# Interface substitutions in a nanobody against a Treponema methyltransferase type 12 domain-containing protein

Target sequence: MPNSFRMGIMDTAYFDSKAETWDARSARALRAEKIYNGIIAELYMNPGDHVLDFGCGTGLLGFQFIDAAGTVTFADTSSGMLEQVRKKAASLQGGKVKILDLTKHDVAETYNIIVSLLALHHIEDVEGTVYNLASHVGENGYICFSDLDLEDGSFHYPEVAPHNGIDRTVITDALRKGGMDIICNKTVYTEEKIIDGTVKTYPIFLIIGKRVG

Starting nanobody (VHH): EVQLVESGGGLVQPGGSLRLSCAASGFPFKYLGMSWVRQAPGKGLEWIGRIGYSGIIDYNPSLKSLVTISRDNSKNTLYLQMNSLRAEDTATYYCARGLLFGYLSGSESISGGTYWGQGTTVTVSS

The site on the Treponema protein comprised a helix bearing G128, T129, Y131 and N132, the loop from K104 to T110, the N-terminal N3 to F5, and R211 on a strand. The nanobody's CDR1 lay against the helix, CDR2 spanned helix, loop and N-terminus, and CDR3 reached the end of the loop and target R211.

All structures and binding outcomes described here were predicted computationally, and none was measured. Each mutant was made from the template, the best design at that point. Numbering is sequential along each chain rather than by an antibody scheme, and residues below are the nanobody's unless marked as the target's.

(1) I56S and S111G shortened an isoleucine resting on target K104 and H105 and replaced a serine hydrogen-bonded to target R211. The pair was expected to reduce affinity greatly, and no reliable complex was modelled. Lost nonpolar packing or the lost hydrogen bond could have been responsible.

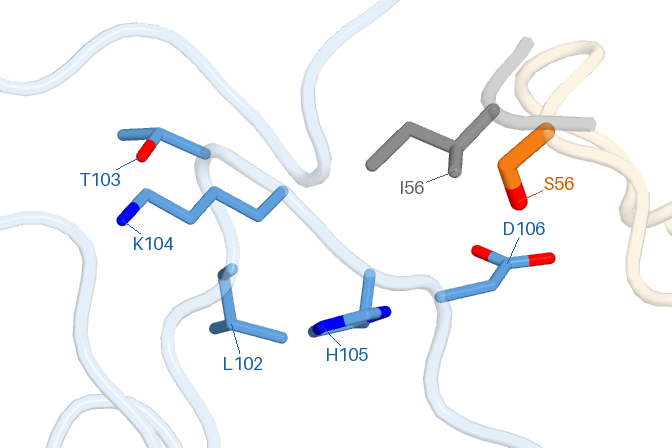
I56S beside target L102 to D106, with the old side chain gray, the new one orange and target residues blue. Dashes in these pictures mark polar contacts in a single prediction; some don't hold up in repeat predictions, and the text doesn't count them.

(2) P28M and Y31L altered two CDR1 residues lying against target Y131; Y31 also touched target G128 and made a backbone hydrogen bond to target N132. Affinity was expected to fall sharply, and the mutant could not be placed with confidence. The aromatic ring or the proline's rigidity may have helped seat CDR1 on the helix.

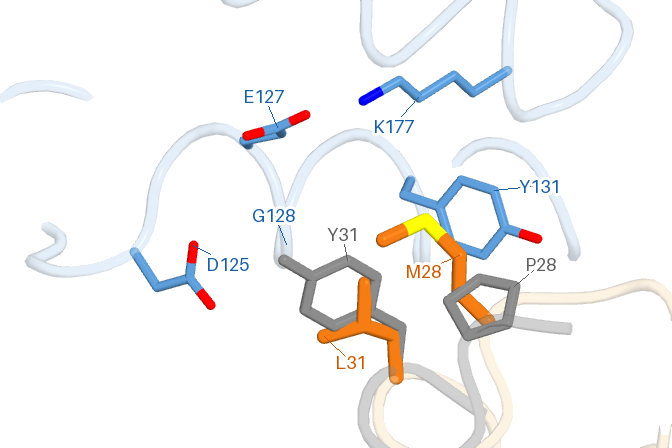
Y31L and P28M near target E127, G128 and Y131.

(3) S54D replaced a serine that touched target N3 and F5 and hydrogen-bonded to target D106. This substitution alone was expected to reduce affinity severely. No dependable pose emerged, plausibly because a hydrogen-bond donor had become a carboxylate facing another carboxylate.

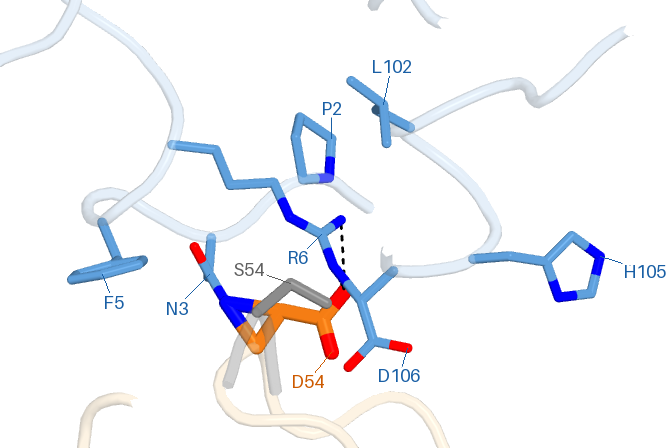
S54D near target N3, F5 and D106.

(4) L100N and S107Y changed CDR3, where L100 had no stable contact and S107 lay against target E109. They were expected to enhance affinity, and the mutant became the template. N100 now met target E109, while Y107 had no persistent partner. An amide may suit this polar loop better than leucine, although neither substitution was tested alone.

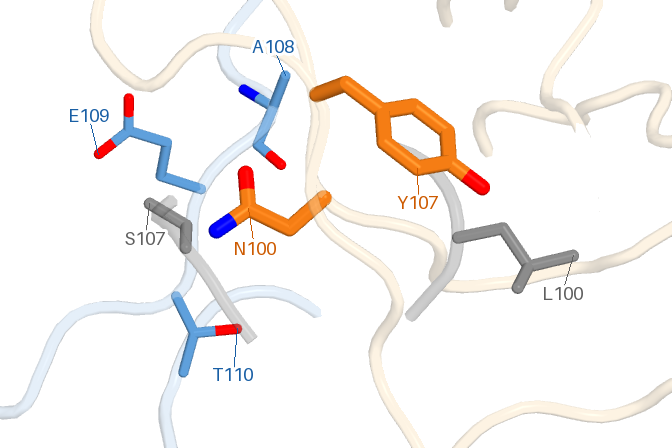
L100N and S107Y near target A108, E109 and T110, with the old nanobody superposed on the new pose.

(5) Y53L was combined with S54M. Y53 had contacted target S4, F5, G128, T129 and N132, with side-chain hydrogen bonds to target D125 and the target T129 backbone; S54 only grazed the target's N-terminus and D106 in this template. A large reduction in affinity was expected, with no credible pose. Leucine could not reproduce the tyrosine's reach or hydroxyl bonds, though methionine's bulk may also have mattered.

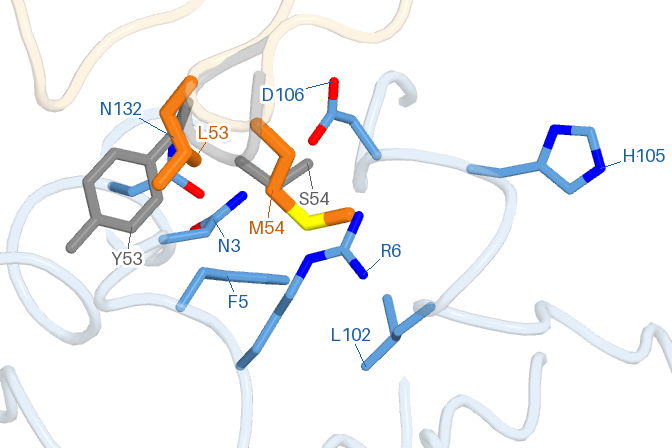
Y53L and S54M near target F5, D106 and N132.

(6) L104E placed a charge where leucine had leaned on target L100. Expected affinity was essentially unchanged, and the template was kept. E104 made no lasting contact, suggesting that the leucine's packing had contributed little.

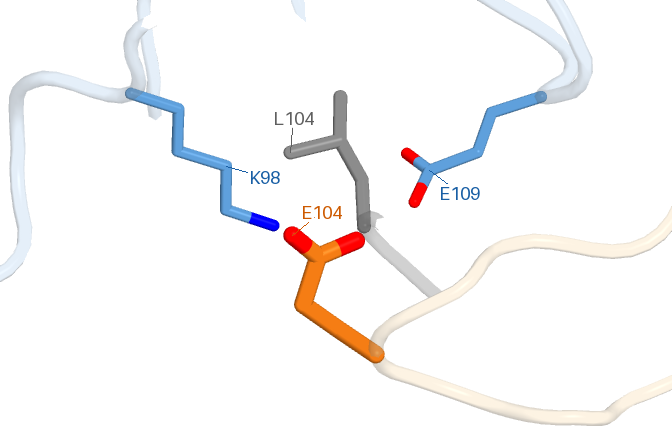
L104E near target K98 and E109, with the old nanobody superposed on the new pose.

(7) R50F removed an arginine that formed a salt bridge with target D106 and touched target A108. It was expected to reduce affinity greatly. F50 still met target A108 and D58 gained a hydrogen bond to target H105, but Y31 lost target E127. The ring probably served poorly because it offered the target loop neither charge nor hydrogen bonds.

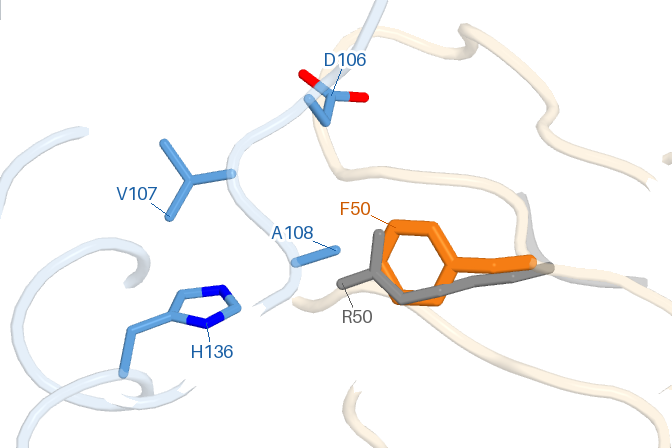
R50F near target D106, V107 and A108.

(8) L32D exchanged a leucine packed against target Y131 for aspartate. Expected affinity dropped steeply. D32 scarcely reached that ring, and Y31 again lost target E127. A short, charged side chain was presumably a poor cover for an aromatic surface.

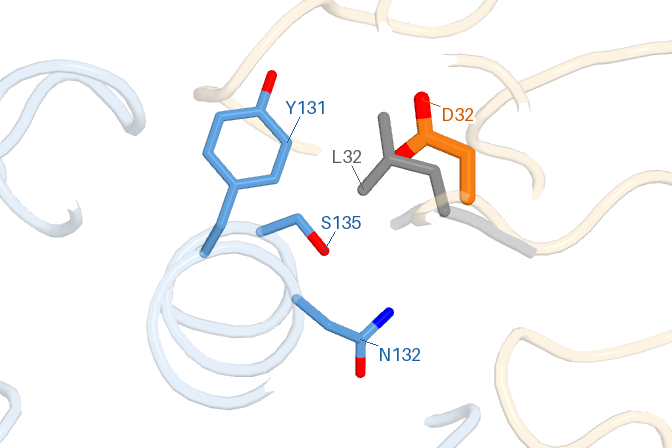
L32D near target Y131, N132 and S135.

(9) G33Y introduced a ring where glycine had just brushed target N132. The substitution was expected to reduce affinity drastically and left the complex without a reliable model. There was probably no room for so large a side chain.

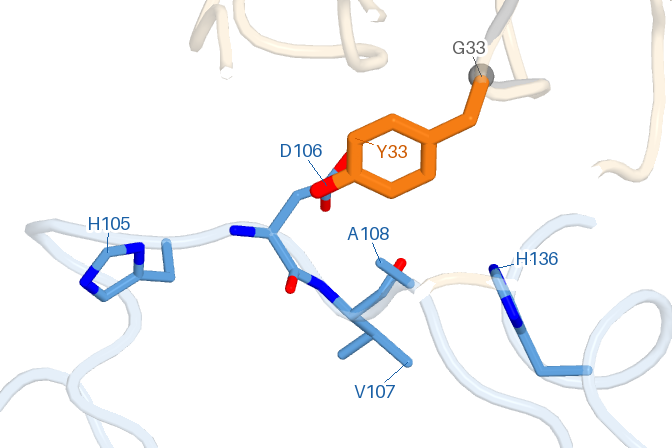
G33Y near target H105 to A108 and H136, with the mutant superposed on the template's pose.

(10) P28I and G113R replaced a proline lying on target Y131 and a CDR3 glycine without stable contacts. Together they were expected to enhance affinity, and both were carried forward. I28 kept the packing and added a backbone hydrogen bond to target Y131, perhaps through the amide hydrogen that proline lacks. R113 only skimmed target E139 and G213, but its contribution could not be excluded. The salt bridge from R50 to target D106 disappeared, so that pairing was apparently dispensable.

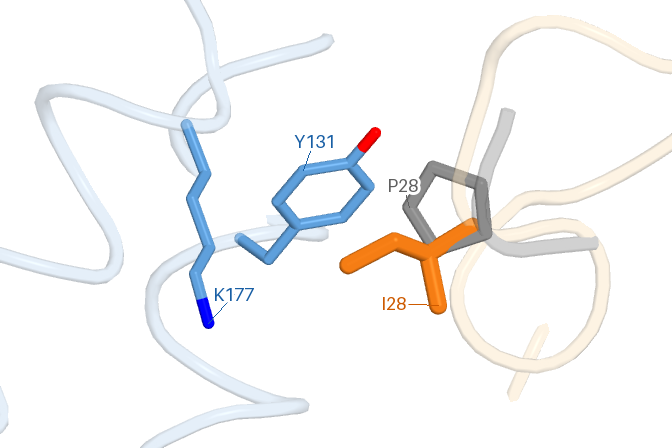
P28I near target Y131 and K177.

(11) G102D added a carboxylate where glycine had lightly touched target E109. It was expected to enhance affinity and entered the template. D102 formed a salt bridge with target K98 and lay against target E109 despite their like charges. Y103 gained contact with target L100 and a hydrogen bond to the target I99 backbone, while L32 reached target S135. The salt bridge probably settled CDR3 against the strand, outweighing the repulsion.

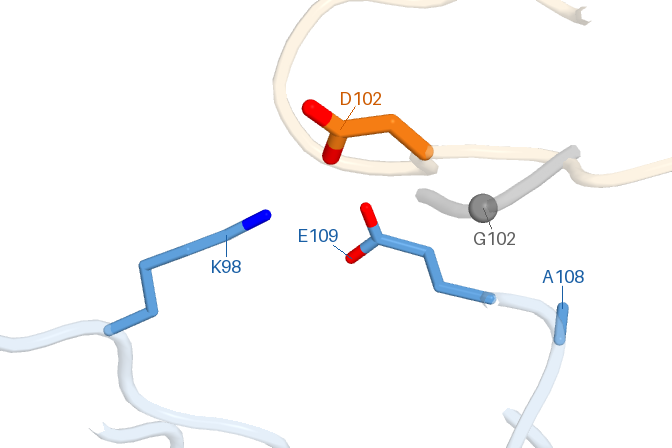
G102D near target K98, A108 and E109.

(12) F27M changed a phenylalanine in marginal contact with target Y131. The mutant was expected to have reduced affinity. M27 was equally marginal, and L32 lost target S135. Direct contacts did not explain the result; the ring may have supported the shape of CDR1.

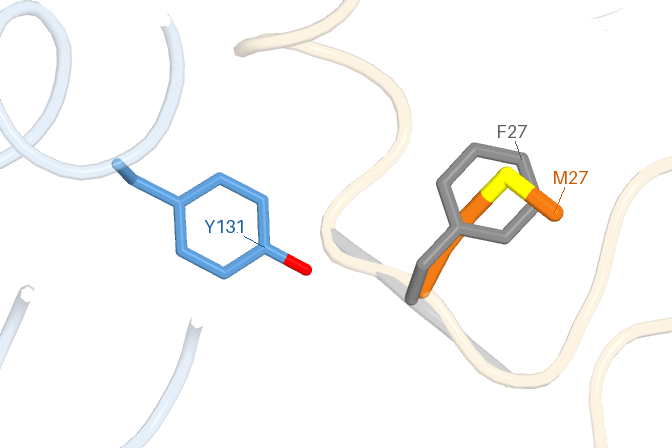
F27M beside target Y131.

(13) F101Y was paired with R113M. F101 shared a backbone-to-backbone hydrogen bond with target A108, and R113 by now lay against the like-charged target R211. No appreciable change in affinity was expected, so the template stood. Y101 kept the backbone bond, and M113 contacted target S135, V137 and R211. Both positions seemed tolerant, unless opposing effects cancelled.

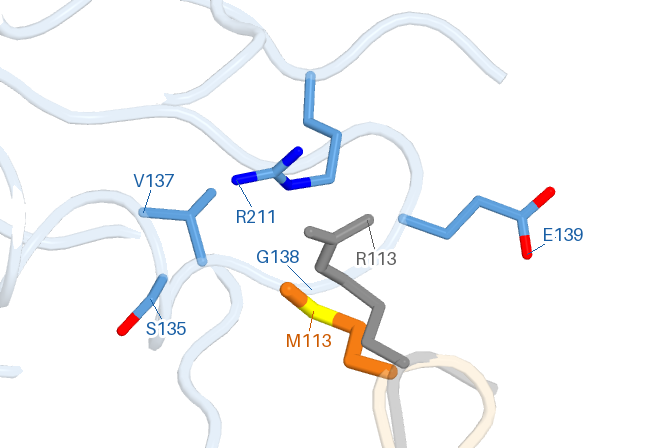
R113M near target S135, V137 and R211.

(14) L32I and Y103L altered a leucine touching target Y131 and S135, and a tyrosine that bonded to the target I99 backbone and rested on target L100 and H105. They were expected to reduce affinity. I32 retained only target Y131, L103 had no stable contact, D102 lost its salt bridge and R113 its packing on target R211. New contacts from I110 to target H50, T110 and Y111 apparently did not compensate, and either substitution could have caused the decline.

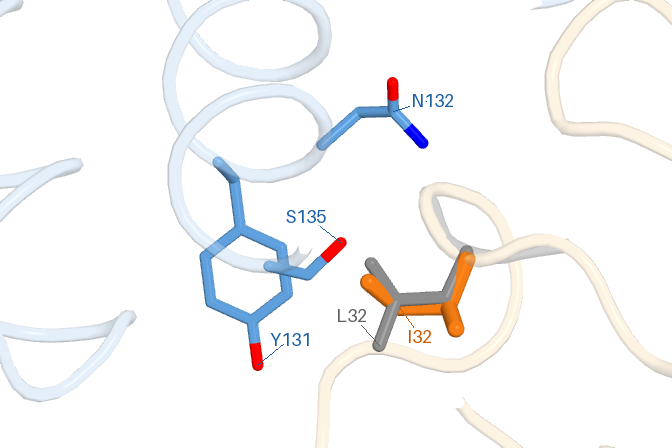
L32I near target Y131, N132 and S135.

(15) I56K and Y103I replaced the isoleucine on target K104 and H105 and the same strand-bound tyrosine. Affinity was expected to be much reduced. K56 kept those contacts, reached target T103 and formed a salt bridge with target D106, while S111 gained a backbone bond to target E139. However, I103 disengaged, and the links from F101 to target A108 and D102 to target K98 were lost. These CDR3 losses may have outweighed the gains, though the lysine could itself have been harmful.

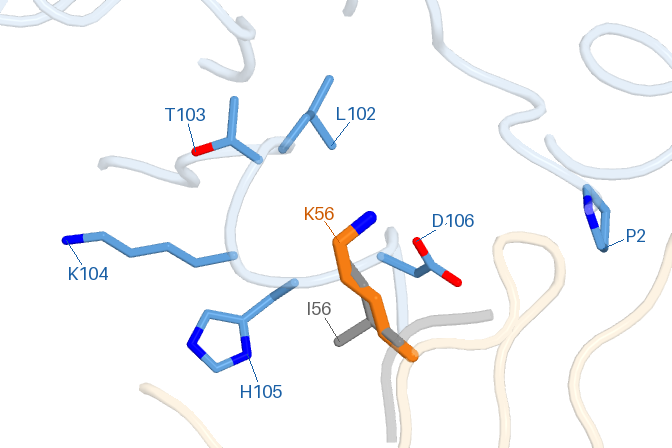
I56K near target T103 to D106.

(16) S54R and Y103D changed a serine that touched target F5 and hydrogen-bonded to target D106, along with the tyrosine on target I99, L100 and H105. This combination was expected to reduce affinity greatly. R54 formed a salt bridge with target D106 and bonded to the backbone of target L102 and H105, but D103 found no steady partner. Y53 lost target G128 and D125, the latter now engaging Y31. Arginine may have displaced Y53, compounding the loss of the ring at 103.

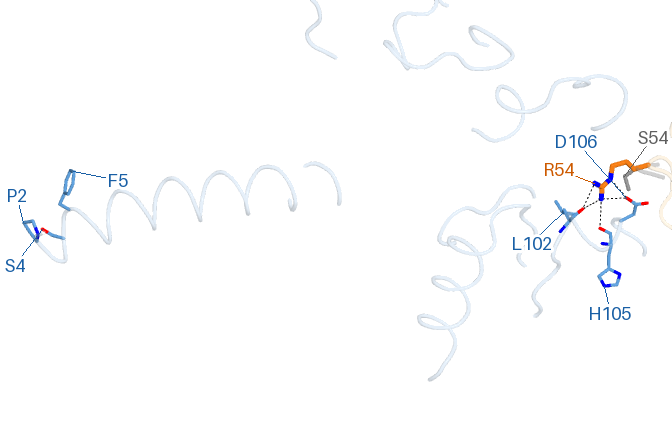
S54R near target F5, L102, H105 and D106.

(17) L32M put an unbranched side chain in place of the leucine on target Y131 and S135. It was expected to reduce affinity. M32 kept both partners and F101 gained packing on target A108, so the contacts offered no explanation. Methionine's greater flexibility may have carried a cost.

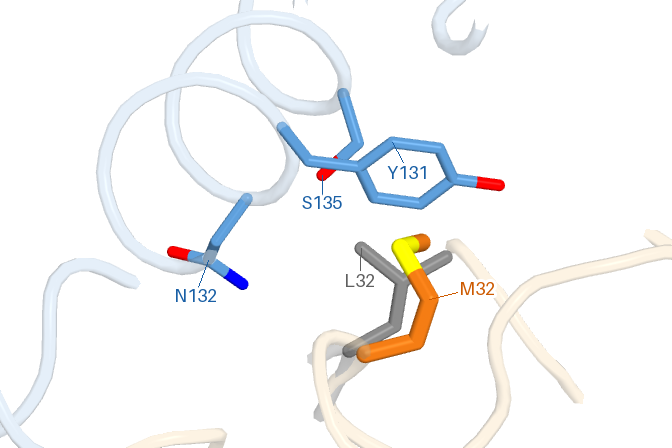
L32M near target Y131, N132 and S135.

The best design was mutant 11, carrying P28I, L100N, G102D, S107Y and G113R. Its interface was modelled with confidence, and its predicted affinity was far above that of the starting nanobody.

Final sequence: EVQLVESGGGLVQPGGSLRLSCAASGFIFKYLGMSWVRQAPGKGLEWIGRIGYSGIIDYNPSLKSLVTISRDNSKNTLYLQMNSLRAEDTATYYCARGLNFDYLSGYESISGRTYWGQGTTVTVSS

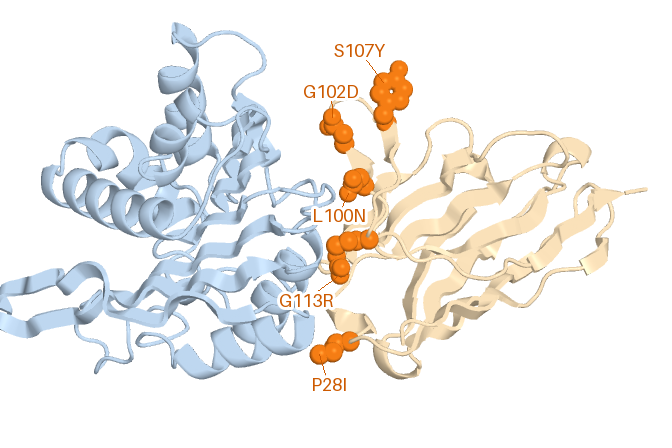
The final complex, with the target pale blue, the nanobody pale orange and side chains differing from the start as orange spheres.

At the target helix, the predictions favored nonpolar cover for target Y131 from I28, Y31 and L32, with leucine preferred at 32 over methionine and especially aspartate. Beside these they favored phenylalanine at 27 and glycine at 33. In CDR2 they favored Y53 bridging the target's helix and N-terminus, a small hydrogen-bond donor at 54 facing target D106, isoleucine at 56 against target K104 and H105, and R50, which finally bonded to the target V107 backbone.

In CDR3 the preferred arrangement had an amide at 100 hydrogen-bonded to target T110, the backbone of 101 paired with target A108, an acid at 102 opposite target K98, and tyrosine at 103 against target I99 and L100, although that tyrosine was only replaced in double mutants. Positions 104 and 113 appeared more permissive. The predictions argued against aspartate at 32 or 54, bulk at 33 and phenylalanine at 50, and against new salt bridges to target D106 when established contacts were lost alongside them.